# An antibody Fv against an (Fe-S)-binding protein

The target is an (Fe-S)-binding protein from the TACK group, possibly a single domain of it: MRLQILRELSKCSFCGLCEWVCPVLRIEVKRNYGPRGRVNSILFQLREGLWTKAGEEGIFTCLLCGACSTQCPAGVDIENSVRLFRYYLSKKGIP

The starting binder is an antibody Fv with heavy and light variable domains: VH: EVKLVESGGGLVKPGGSLKLSCTASGITLSNYAMSWVRQIPEKRLEWVASIHLLGYINYPDSVKGRFTISRDNVRNILYLQMSSLRSEDTALYYCARDYDFDYWGQGTLVTVSS VL: DIVMTQAAFSNPVTLGTSASISCRSTKSLYDEKLGTLLYWYLQKPGQSPQLLIYQGSIRFSGVPDRFSSSGSGTDFTLRISRVEAEDVGVYYCAQDYGKPPTFGGGTKLEIK

Here is the predicted structure of the unmutated complex.
């Protein structure tokens, strides 16, 4: 899981083009509630072992709608990466 | 650089107990899932325990109820408490990082013999 | 449990030629969202296992490009082009699709 997620998200250049389509970010105007903030939170955990409550809130408030993945110019599958990371955090299986 | 060093292996009689340690450097263990994997000489590798960063623990049926994985976050040490040991538990025991097993220690030998 | 099956030995190979190691699972390791949950490990003589391949075909960091893995749901092949002396060891396939995760019995690669 971890290696797969890390490989996919390492494609991200943090350009922010995915943010305007996120329904959660439109309601809760904090960076951790948007797709770029979620990618950053996941990468902090996977690379540095850093995990915060703000990161957790961002990951678990995602609707898994996939809108952000359609907007990424690097082709990063942000929605599936969030899904995989939730599975990695729980190790309970994919819902 | 990630380094994992197992210790605490040895000779023990059937029904006995042993506690293995895995000392880590270069990572904070509480921020990763960690696993124990064993290798029976000239036989398969077998996963025996995992502890998730959120504290969820998993065992295969072969060791469930006899083995306990735990960690000391202050000392950065992973443990495997083994009890009711059987001859089939004789193996080289590795700690490994995560569920991908991307880093392995050198292993510690556990021999269960009369 | 998902059983992973490997032959215990490959045919001995000449340095610089290609080798293939087969692995079979009793259940498909493919998931539409997760991909193929197959791993390959190498255990060199006297060493602990090291990760070679994850997600069915992706080389781990530092693994030479002469290592590749292919296959479908239940049948997988690790190919080693231009075999070198340092490639000697036992190759294990493994899965993390089912619970518990399981390993193959290992295939020993020998040089002629």
């Amino acid at each position: 899981m971890r290696l797969q997620i890390l490989r996919e998200l390492s494609k991200c250049s943090f350009c922010g083009l995915c943010e305007w389509v996120c329904p959660v970010l439109r309601i809760e105007v904090k960076r951790n509630y948007g797709p770029r903030g979620r990618v950053n939170s996941i990468l902090f955990q996977l690379r540095e072992g850093l995990w915060t409550k703000a990161g957790e809130e961002g990951i678990f408030t995602c609707l898994l709608c996939g809108a952000c993945s359609t907007q990424c110019p690097a082709g990063v599958d942000i929605e599936n990466s969030v899904r995989l990371f939730r599975y990695y955090l729980s190790k309970k299986g994919i819902p | 650089e990630v380094k994992l060093v197992e210790s605490g292996g040895g000779l023990v009689k059937p029904g006995g107990s042993l506690k293995l340690s895995c000392t880590a450097s270069g990572i904070t263990l509480s921020n990763y899932a960690m696993s124990w994997v064993r290798q029976i000489p000239e036989k398969r590798l077998e996963w025996v325990a995992s502890i998730h960063l959120l504290g969820y623990i998993n065992y295969p049926d072969s060791v469930k109820g006899r083995f306990t994985i735990s960690r000391d976050n202050v000392r950065n040490i992973l443990y495997l408490q083994m009890s009711s040991l059987r001859s089939e538990d004789t193996a080289l025991y590795y700690c490994a990082r995560d569920y991908d097993f991307d880093y392995w220690g050198q292993g510690t030998l556990v021999t269960v013999s009369s | 449990d998902i059983v992973m099956t490997q032959a215990a030995f490959s045919n001995p190979v000449t340095l610089g030629t290609s080798a293939s190691i087969s692995c079979r699972s009793t259940k498909s390791l493919y998931d539409e969202k997760l991909g193929t949950l197959l791993y390959w490990y190498l255990q060199k003589p006297g060493q602990s296992p090291q990760l070679l391949i994850y997600q069915g075909s992706i080389r781990f960091s530092g693994v030479p490009d002469r290592f590749s893995s292919s296959g479908s749901g239940t049948d997988f092949t690790l190919r080693i082009s231009r075999v070198e002396a340092e490639d000697v060891g036992v190759y294990y396939c493994a899965q993390d699709y089912g619970k518990p995760p399981t390993f193959g019995g290992g295939t020993k690669l020998e040089i002629k």

The site combines the target's N-terminus, Met1 to Arg7, with its C-terminal helix, which carries Asn80, Arg83, Tyr88 and Leu89 and leads into Lys91. Heavy CDR3 meets the N-terminus and the helix's end, heavy CDR2 covers Leu89, and light CDR1 reaches Asn80. Numbering runs sequentially along each chain.

All structures and outcomes here are computer predictions, not measurements. Each candidate is compared with the template, the best design so far.

## Heavy CDR3 and light CDR1

Where heavy Tyr99Asp is made, the binder's predicted affinity climbs sharply. Tyrosine rests against target Tyr88 and Lys91, whereas aspartate forms a salt bridge with Lys91 and hydrogen-bonds to the Met1 backbone. A carboxylate probably suits this positive spot better than a ring, even though heavy Asp98 loses its salt bridge to target Arg2. This candidate becomes the template.

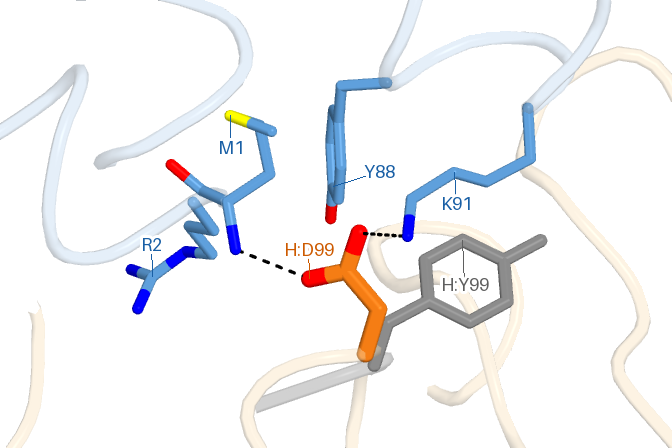
Heavy Tyr99Asp beside target Met1, Arg2, Tyr88 and Lys91, with the old side chain gray, the new one orange and target residues blue. Here and below, any dashes link polar atoms that lie close in one sampled model; the text goes by what most predictions agree on, which may be fewer bonds.

When it comes to heavy Asp100Tyr with light Lys33Trp, predicted binding gets much worse. The candidate cannot be placed reliably, so only the old contacts guide us. Heavy Asp100 hydrogen-bonds to the target backbone from Met1 to Leu3, and light Lys33 pairs with target Glu79. Either bulky ring could disrupt these polar contacts, and neither is kept.

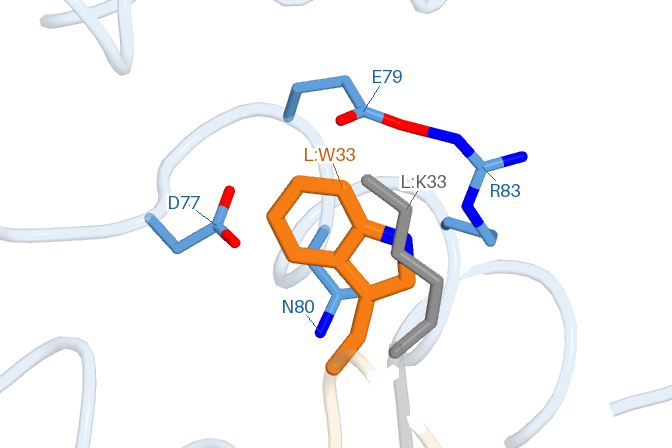
Light Lys33Trp, overlaid on the template's pose, near target Asp77, Glu79, Asn80 and Arg83.

## Heavy CDR2 and light CDR1

The binder with heavy Leu54Tyr is predicted to be a far weaker hit than the template. Leucine touches target Leu89; tyrosine also reaches Phe60 and Ser90 and hydrogen-bonds to Trp51 and Glu56. Elsewhere, heavy His52 loses target Ser90 and light Leu34 loses target Pro95, but the contacts do not readily explain so large a drop. The template stands.

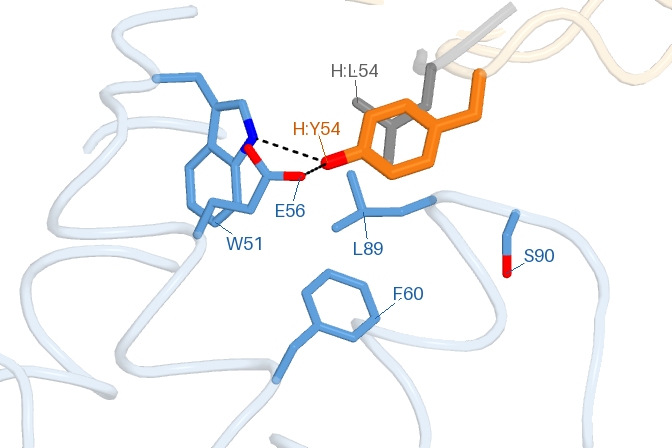
Heavy Leu54Tyr among target Trp51, Glu56, Phe60, Leu89 and Ser90.

The binder bearing heavy Tyr32Phe, His52Gln and Tyr56Asn with light Lys33Arg is predicted to engage the target more tightly than the template does. Heavy Phe32 and Asn56 keep their predecessors' contacts, while heavy Gln52 adds a hydrogen bond to the target's Tyr88 backbone. Light Arg33 gives up the salt bridge to target Glu79 but lies along Arg83 and hydrogen-bonds to the Pro95 backbone. The new hydrogen bonds may help, though no substitution can be credited alone. All four enter the template.

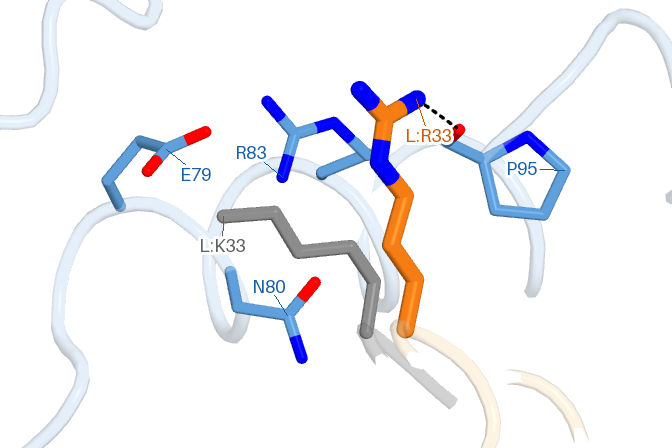
Light Lys33Arg near target Glu79, Asn80, Arg83 and Pro95.

For heavy Leu54Tyr with light Leu34Arg, predicted engagement intensifies. Heavy Tyr54 again reaches target Trp51, Glu56 and Phe60. Light Arg34 stays against target Pro95, and the backbone hydrogen bond to target Gln4 passes to light Arg33. The same tyrosine, with the same contacts, fared badly before, so either it depends on its new surroundings or light Arg34 supplies the gain. Both substitutions are carried forward.

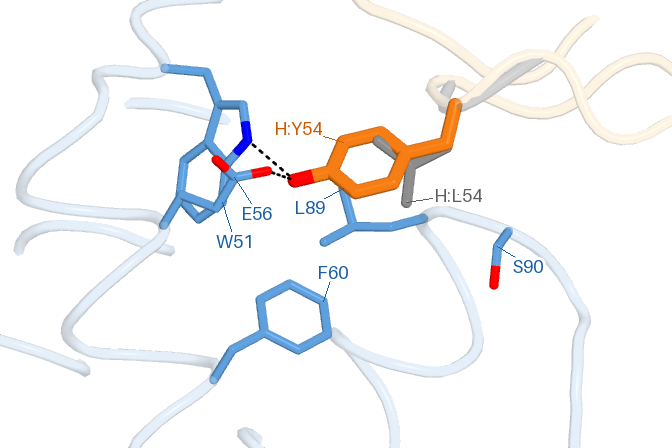
Heavy Leu54Tyr with target Trp51, Glu56, Phe60, Leu89 and Ser90.

## Around target Leu3 and Tyr88

If heavy Leu53Asn is tested with light Tyr39Ile, Tyr54Thr and Asp96Asn, it is expected to come out far behind the template. No dependable complex emerges. In the template, heavy Leu53 lies against target Tyr88 and Leu89, and light Tyr54, a framework residue, covers target Leu3; the other two positions only graze the target. Lost hydrophobic contact is a plausible cause, and the set is dropped.

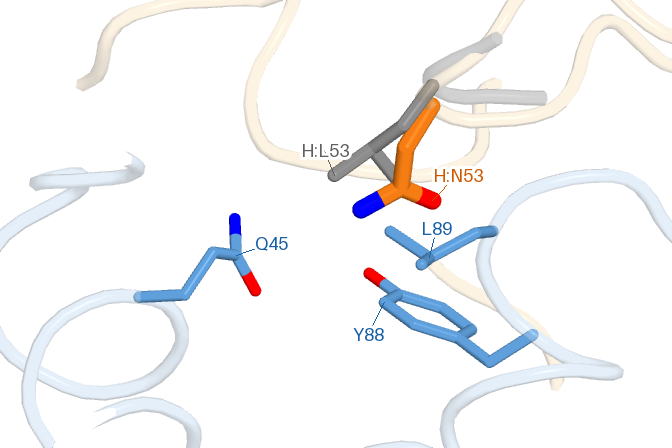
Heavy Leu53Asn, overlaid on the template's pose, near target Gln45, Tyr88 and Leu89.

Where heavy Asn58Tyr, Asp98Glu and Asp99Trp are made with light Arg34His, predicted affinity falls steeply. The binding geometry is uncertain. Heavy Asp98 normally hydrogen-bonds to target Tyr88, and a longer side chain may not fit. Heavy Trp99 cannot pair with target Lys91 as aspartate does, making it a suspect given the earlier result with tyrosine. Heavy Asn58 and light Arg34 have only modest contacts to lose. Nothing is retained.

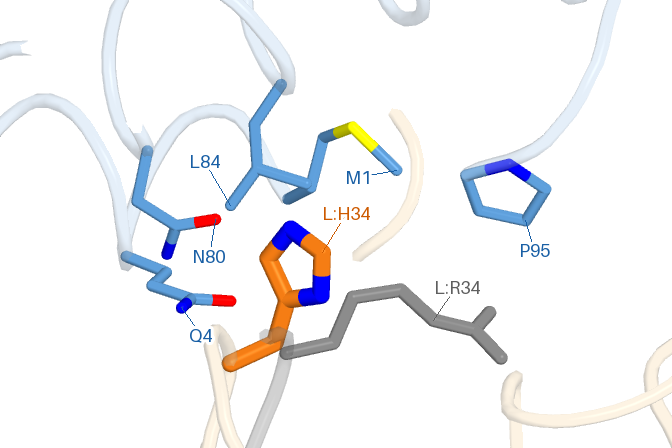
Light Arg34His, overlaid on the template's pose, near target Met1, Gln4, Asn80, Leu84 and Pro95.

With heavy Leu53Asn and light Phe60Tyr, modelled binding gets much worse. Light Tyr60 still meets target Leu3. Heavy Asn53 keeps its backbone hydrogen bond and contact with target Leu89 but loses Tyr88. A polar amide probably serves this hydrophobic patch poorly, although the added hydroxyl on the light chain may also cost something. The template is unchanged.

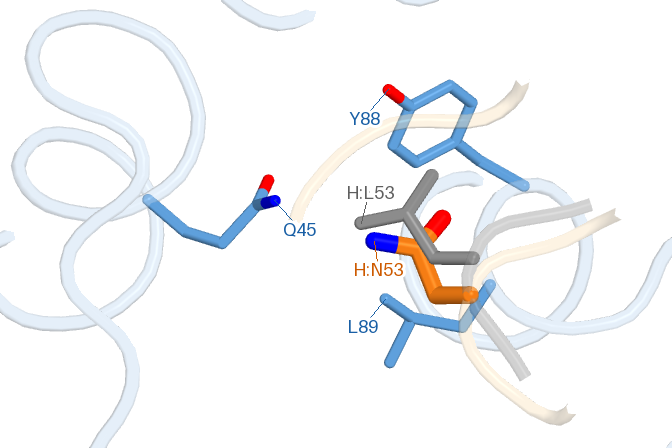
Heavy Leu53Asn beside target Gln45, Tyr88 and Leu89.

## The heavy CDR1, heavy CDR2 and light-chain contacts

The binder with heavy Ala33Ser, Gln52Glu, Tyr54Gly and Asn56Tyr is a far weaker predicted hit than the template. Glycine gives up the tyrosine's contacts with target Trp51, Glu56 and Phe60. Heavy Ser33, Glu52 and Gly54 all turn to target Lys92, Glu52 forming a salt bridge, while heavy Tyr56 meets target Gly93. Heavy Leu53 leaves target Leu89. The loop appears to slide along the target, and the candidate is set aside.

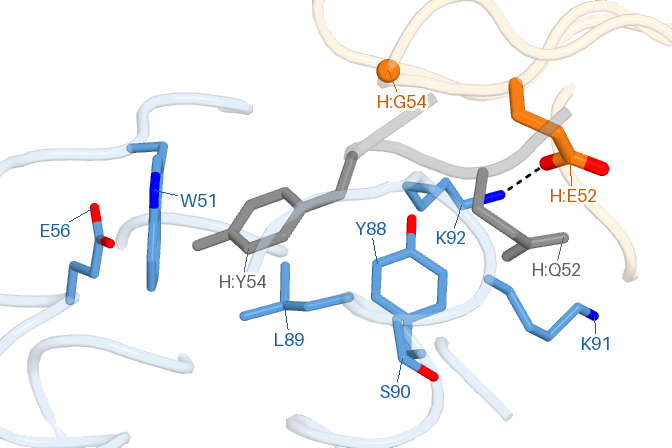
Heavy Tyr54Gly and Gln52Glu with target Trp51, Glu56 and Tyr88 through Lys92.

The binder bearing heavy Tyr54Phe and Asn58Thr with light Arg33Lys and Asp96Ile is predicted to engage far less tightly than the template. Lacking a hydroxyl, heavy Phe54 touches target Trp51 but hydrogen-bonds to neither it nor Glu56. Light Lys33 lacks the salt bridge to target Glu79 that Arg33 makes in the current template. The other two positions have little contact before or after. The missing polar bonds may explain the loss, and the template stays.

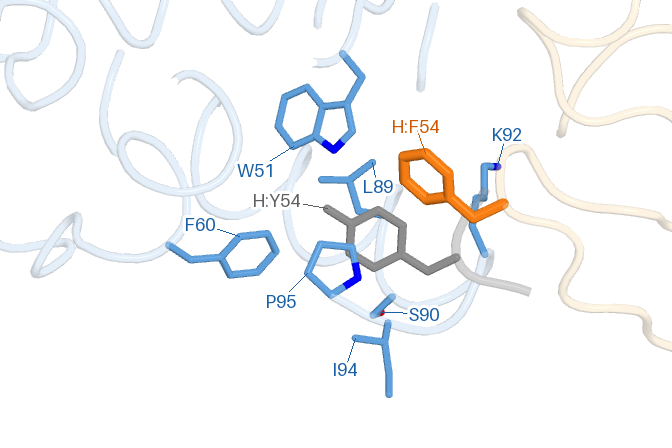
Heavy Tyr54Phe near target Trp51, Phe60, Leu89, Ser90, Lys92, Ile94 and Pro95.

For heavy Asn31Ser with light Tyr39Met, Gln55Phe and Phe60Leu, predicted engagement fades markedly. No trustworthy arrangement is found. In the template, heavy Asn31 bonds through its backbone to target Gln45, while light Tyr39, Gln55 and Phe60 sit by target Met1, Gln4 and Leu3, respectively. Reshaping this surface may spoil its fit to the N-terminus, but the cause is unresolved. None is kept.

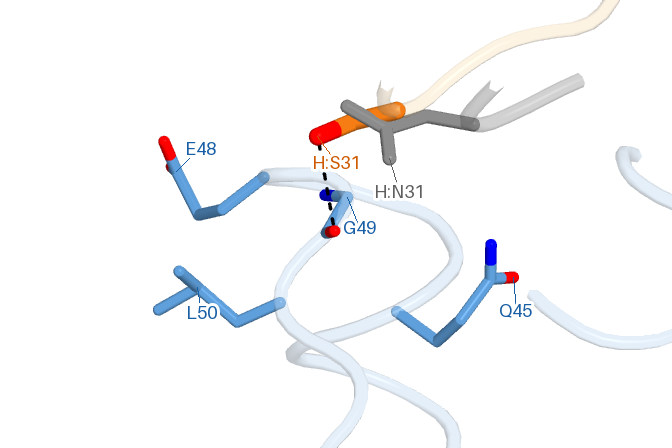
Heavy Asn31Ser near target Gln45, Glu48, Gly49 and Leu50.

If heavy Asn56Tyr is tested with light Arg33Asp, it is predicted to land far behind the template. Light Asp33 replaces a like-charge approach to target Arg83 with a salt bridge, but loses the bridge to Glu79 and arginine's side-chain packing. Heavy Tyr56 trades target Ser90 and Lys92 for Lys91, and heavy Leu53 loses target Tyr88. Relieving an apparent repulsion seems not to repay these losses, so the template remains.

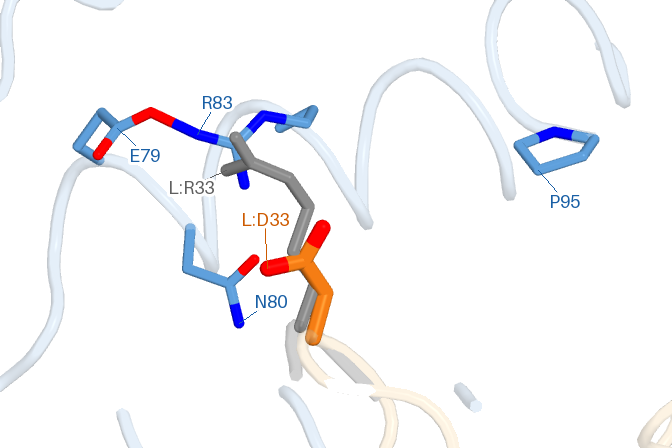
Light Arg33Asp among target Glu79, Asn80, Arg83 and Pro95.

Where heavy Phe32Tyr, Gln52His and Tyr54Gly are made with light Arg34Leu, predicted affinity drops sharply. The complex is too uncertain to yield new contacts. Three substitutions restore starting residues, while glycine again removes the side chain reaching target Trp51 and Glu56. That loss, along with glycine's flexibility, may be responsible. The set is discarded.

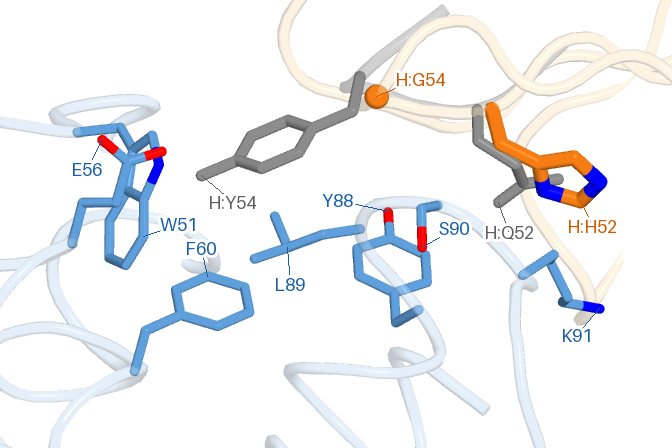
Heavy Tyr54Gly and Gln52His, overlaid on the template's pose, near target Trp51, Glu56, Phe60 and Tyr88 through Lys91.

When it comes to light Arg33Tyr with Arg34Leu, modelled binding gets much worse. Light Tyr33 keeps contact with target Arg83 but loses the bonds to Gln4, Glu79 and Asn80. Light Leu34 meets target Met1 and Tyr87 instead of Pro95. Heavy Gln52 also loses target Ser90 and Lys91, suggesting that the whole Fv shifts. Both arginines stay in the template.

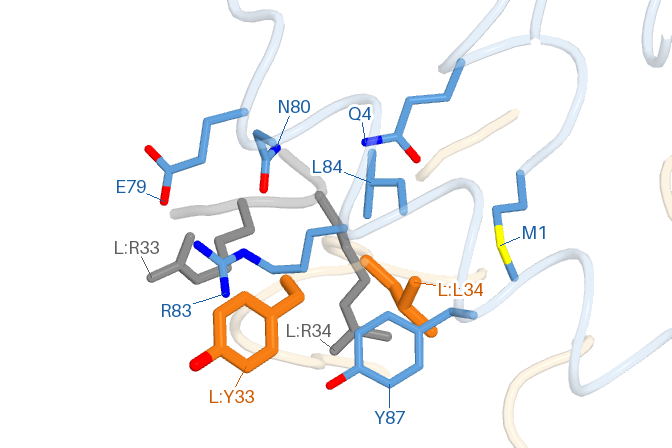
Light Arg33Tyr and Arg34Leu near target Met1, Gln4, Glu79, Asn80, Arg83, Leu84 and Tyr87.

## Heavy CDR3 and target Arg2

The binder with heavy Asp102Pro is a weaker predicted hit than the template. Aspartate forms a salt bridge with target Arg2, which proline scarcely reaches. Heavy Asp98 takes over that pairing but no longer lies against target Tyr88, and heavy Asp100 loses its bond to target Met1. Lost charge and a more constrained backbone could both contribute. Heavy Asp102 stays.

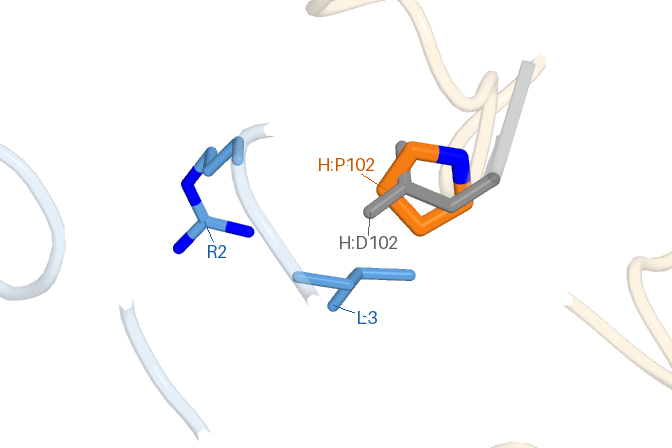
Heavy Asp102Pro beside target Arg2 and Leu3.

## What the target asks of a binder

The best design carries heavy Tyr32Phe, His52Gln, Leu54Tyr, Tyr56Asn and Tyr99Asp with light Lys33Arg and Leu34Arg. It is predicted to bind far better than the starting Fv, with a confidently modelled interface.

Its sequence is: VH: EVKLVESGGGLVKPGGSLKLSCTASGITLSNFAMSWVRQIPEKRLEWVASIQLYGNINYPDSVKGRFTISRDNVRNILYLQMSSLRSEDTALYYCARDDDFDYWGQGTLVTVSS VL: DIVMTQAAFSNPVTLGTSASISCRSTKSLYDERRGTLLYWYLQKPGQSPQLLIYQGSIRFSGVPDRFSSSGSGTDFTLRISRVEAEDVGVYYCAQDYGKPPTFGGGTKLEIK

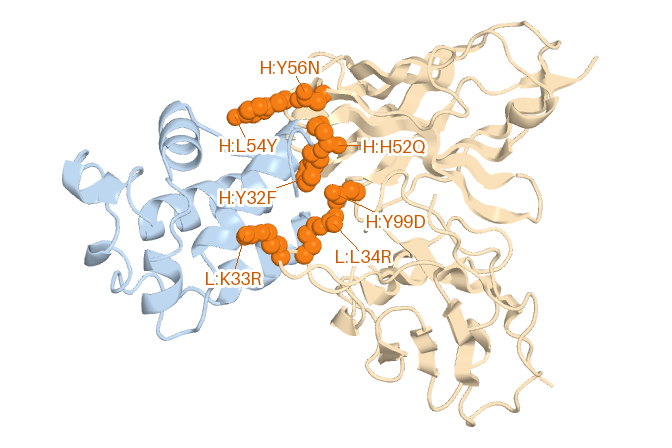
The final complex, with the target pale blue, the binder pale orange and side chains that differ from the start as orange spheres.

The predictions favor an acidic heavy CDR3. The clearest evidence, from single substitutions, supports Asp99 facing target Lys91 and Asp102 facing target Arg2. Heavy Asp98 and Asp100 add hydrogen bonds to the target's Tyr88 and N-terminal backbone.

Mostly on evidence from combined substitutions, they also favor hydrophobic heavy Leu53 against target Tyr88 and Leu89, amides at heavy 52 and 56, and light Arg33 near target Glu79 and Asn80. Heavy Tyr54 offers a ring and a hydroxyl to target Trp51, Glu56 and Phe60, but is favored only in the later template, alongside light Arg34. Aromatic light Tyr54 and Phe60 cover target Leu3.

The predictions argue against bulky rings at heavy 99 and 100, proline at heavy 102, asparagine at heavy 53, glycine at heavy 54, and aromatic or acidic residues at light 33. An extra hydrogen bond or salt bridge does not by itself ensure better predicted binding, so each must be judged with the rest of the interface.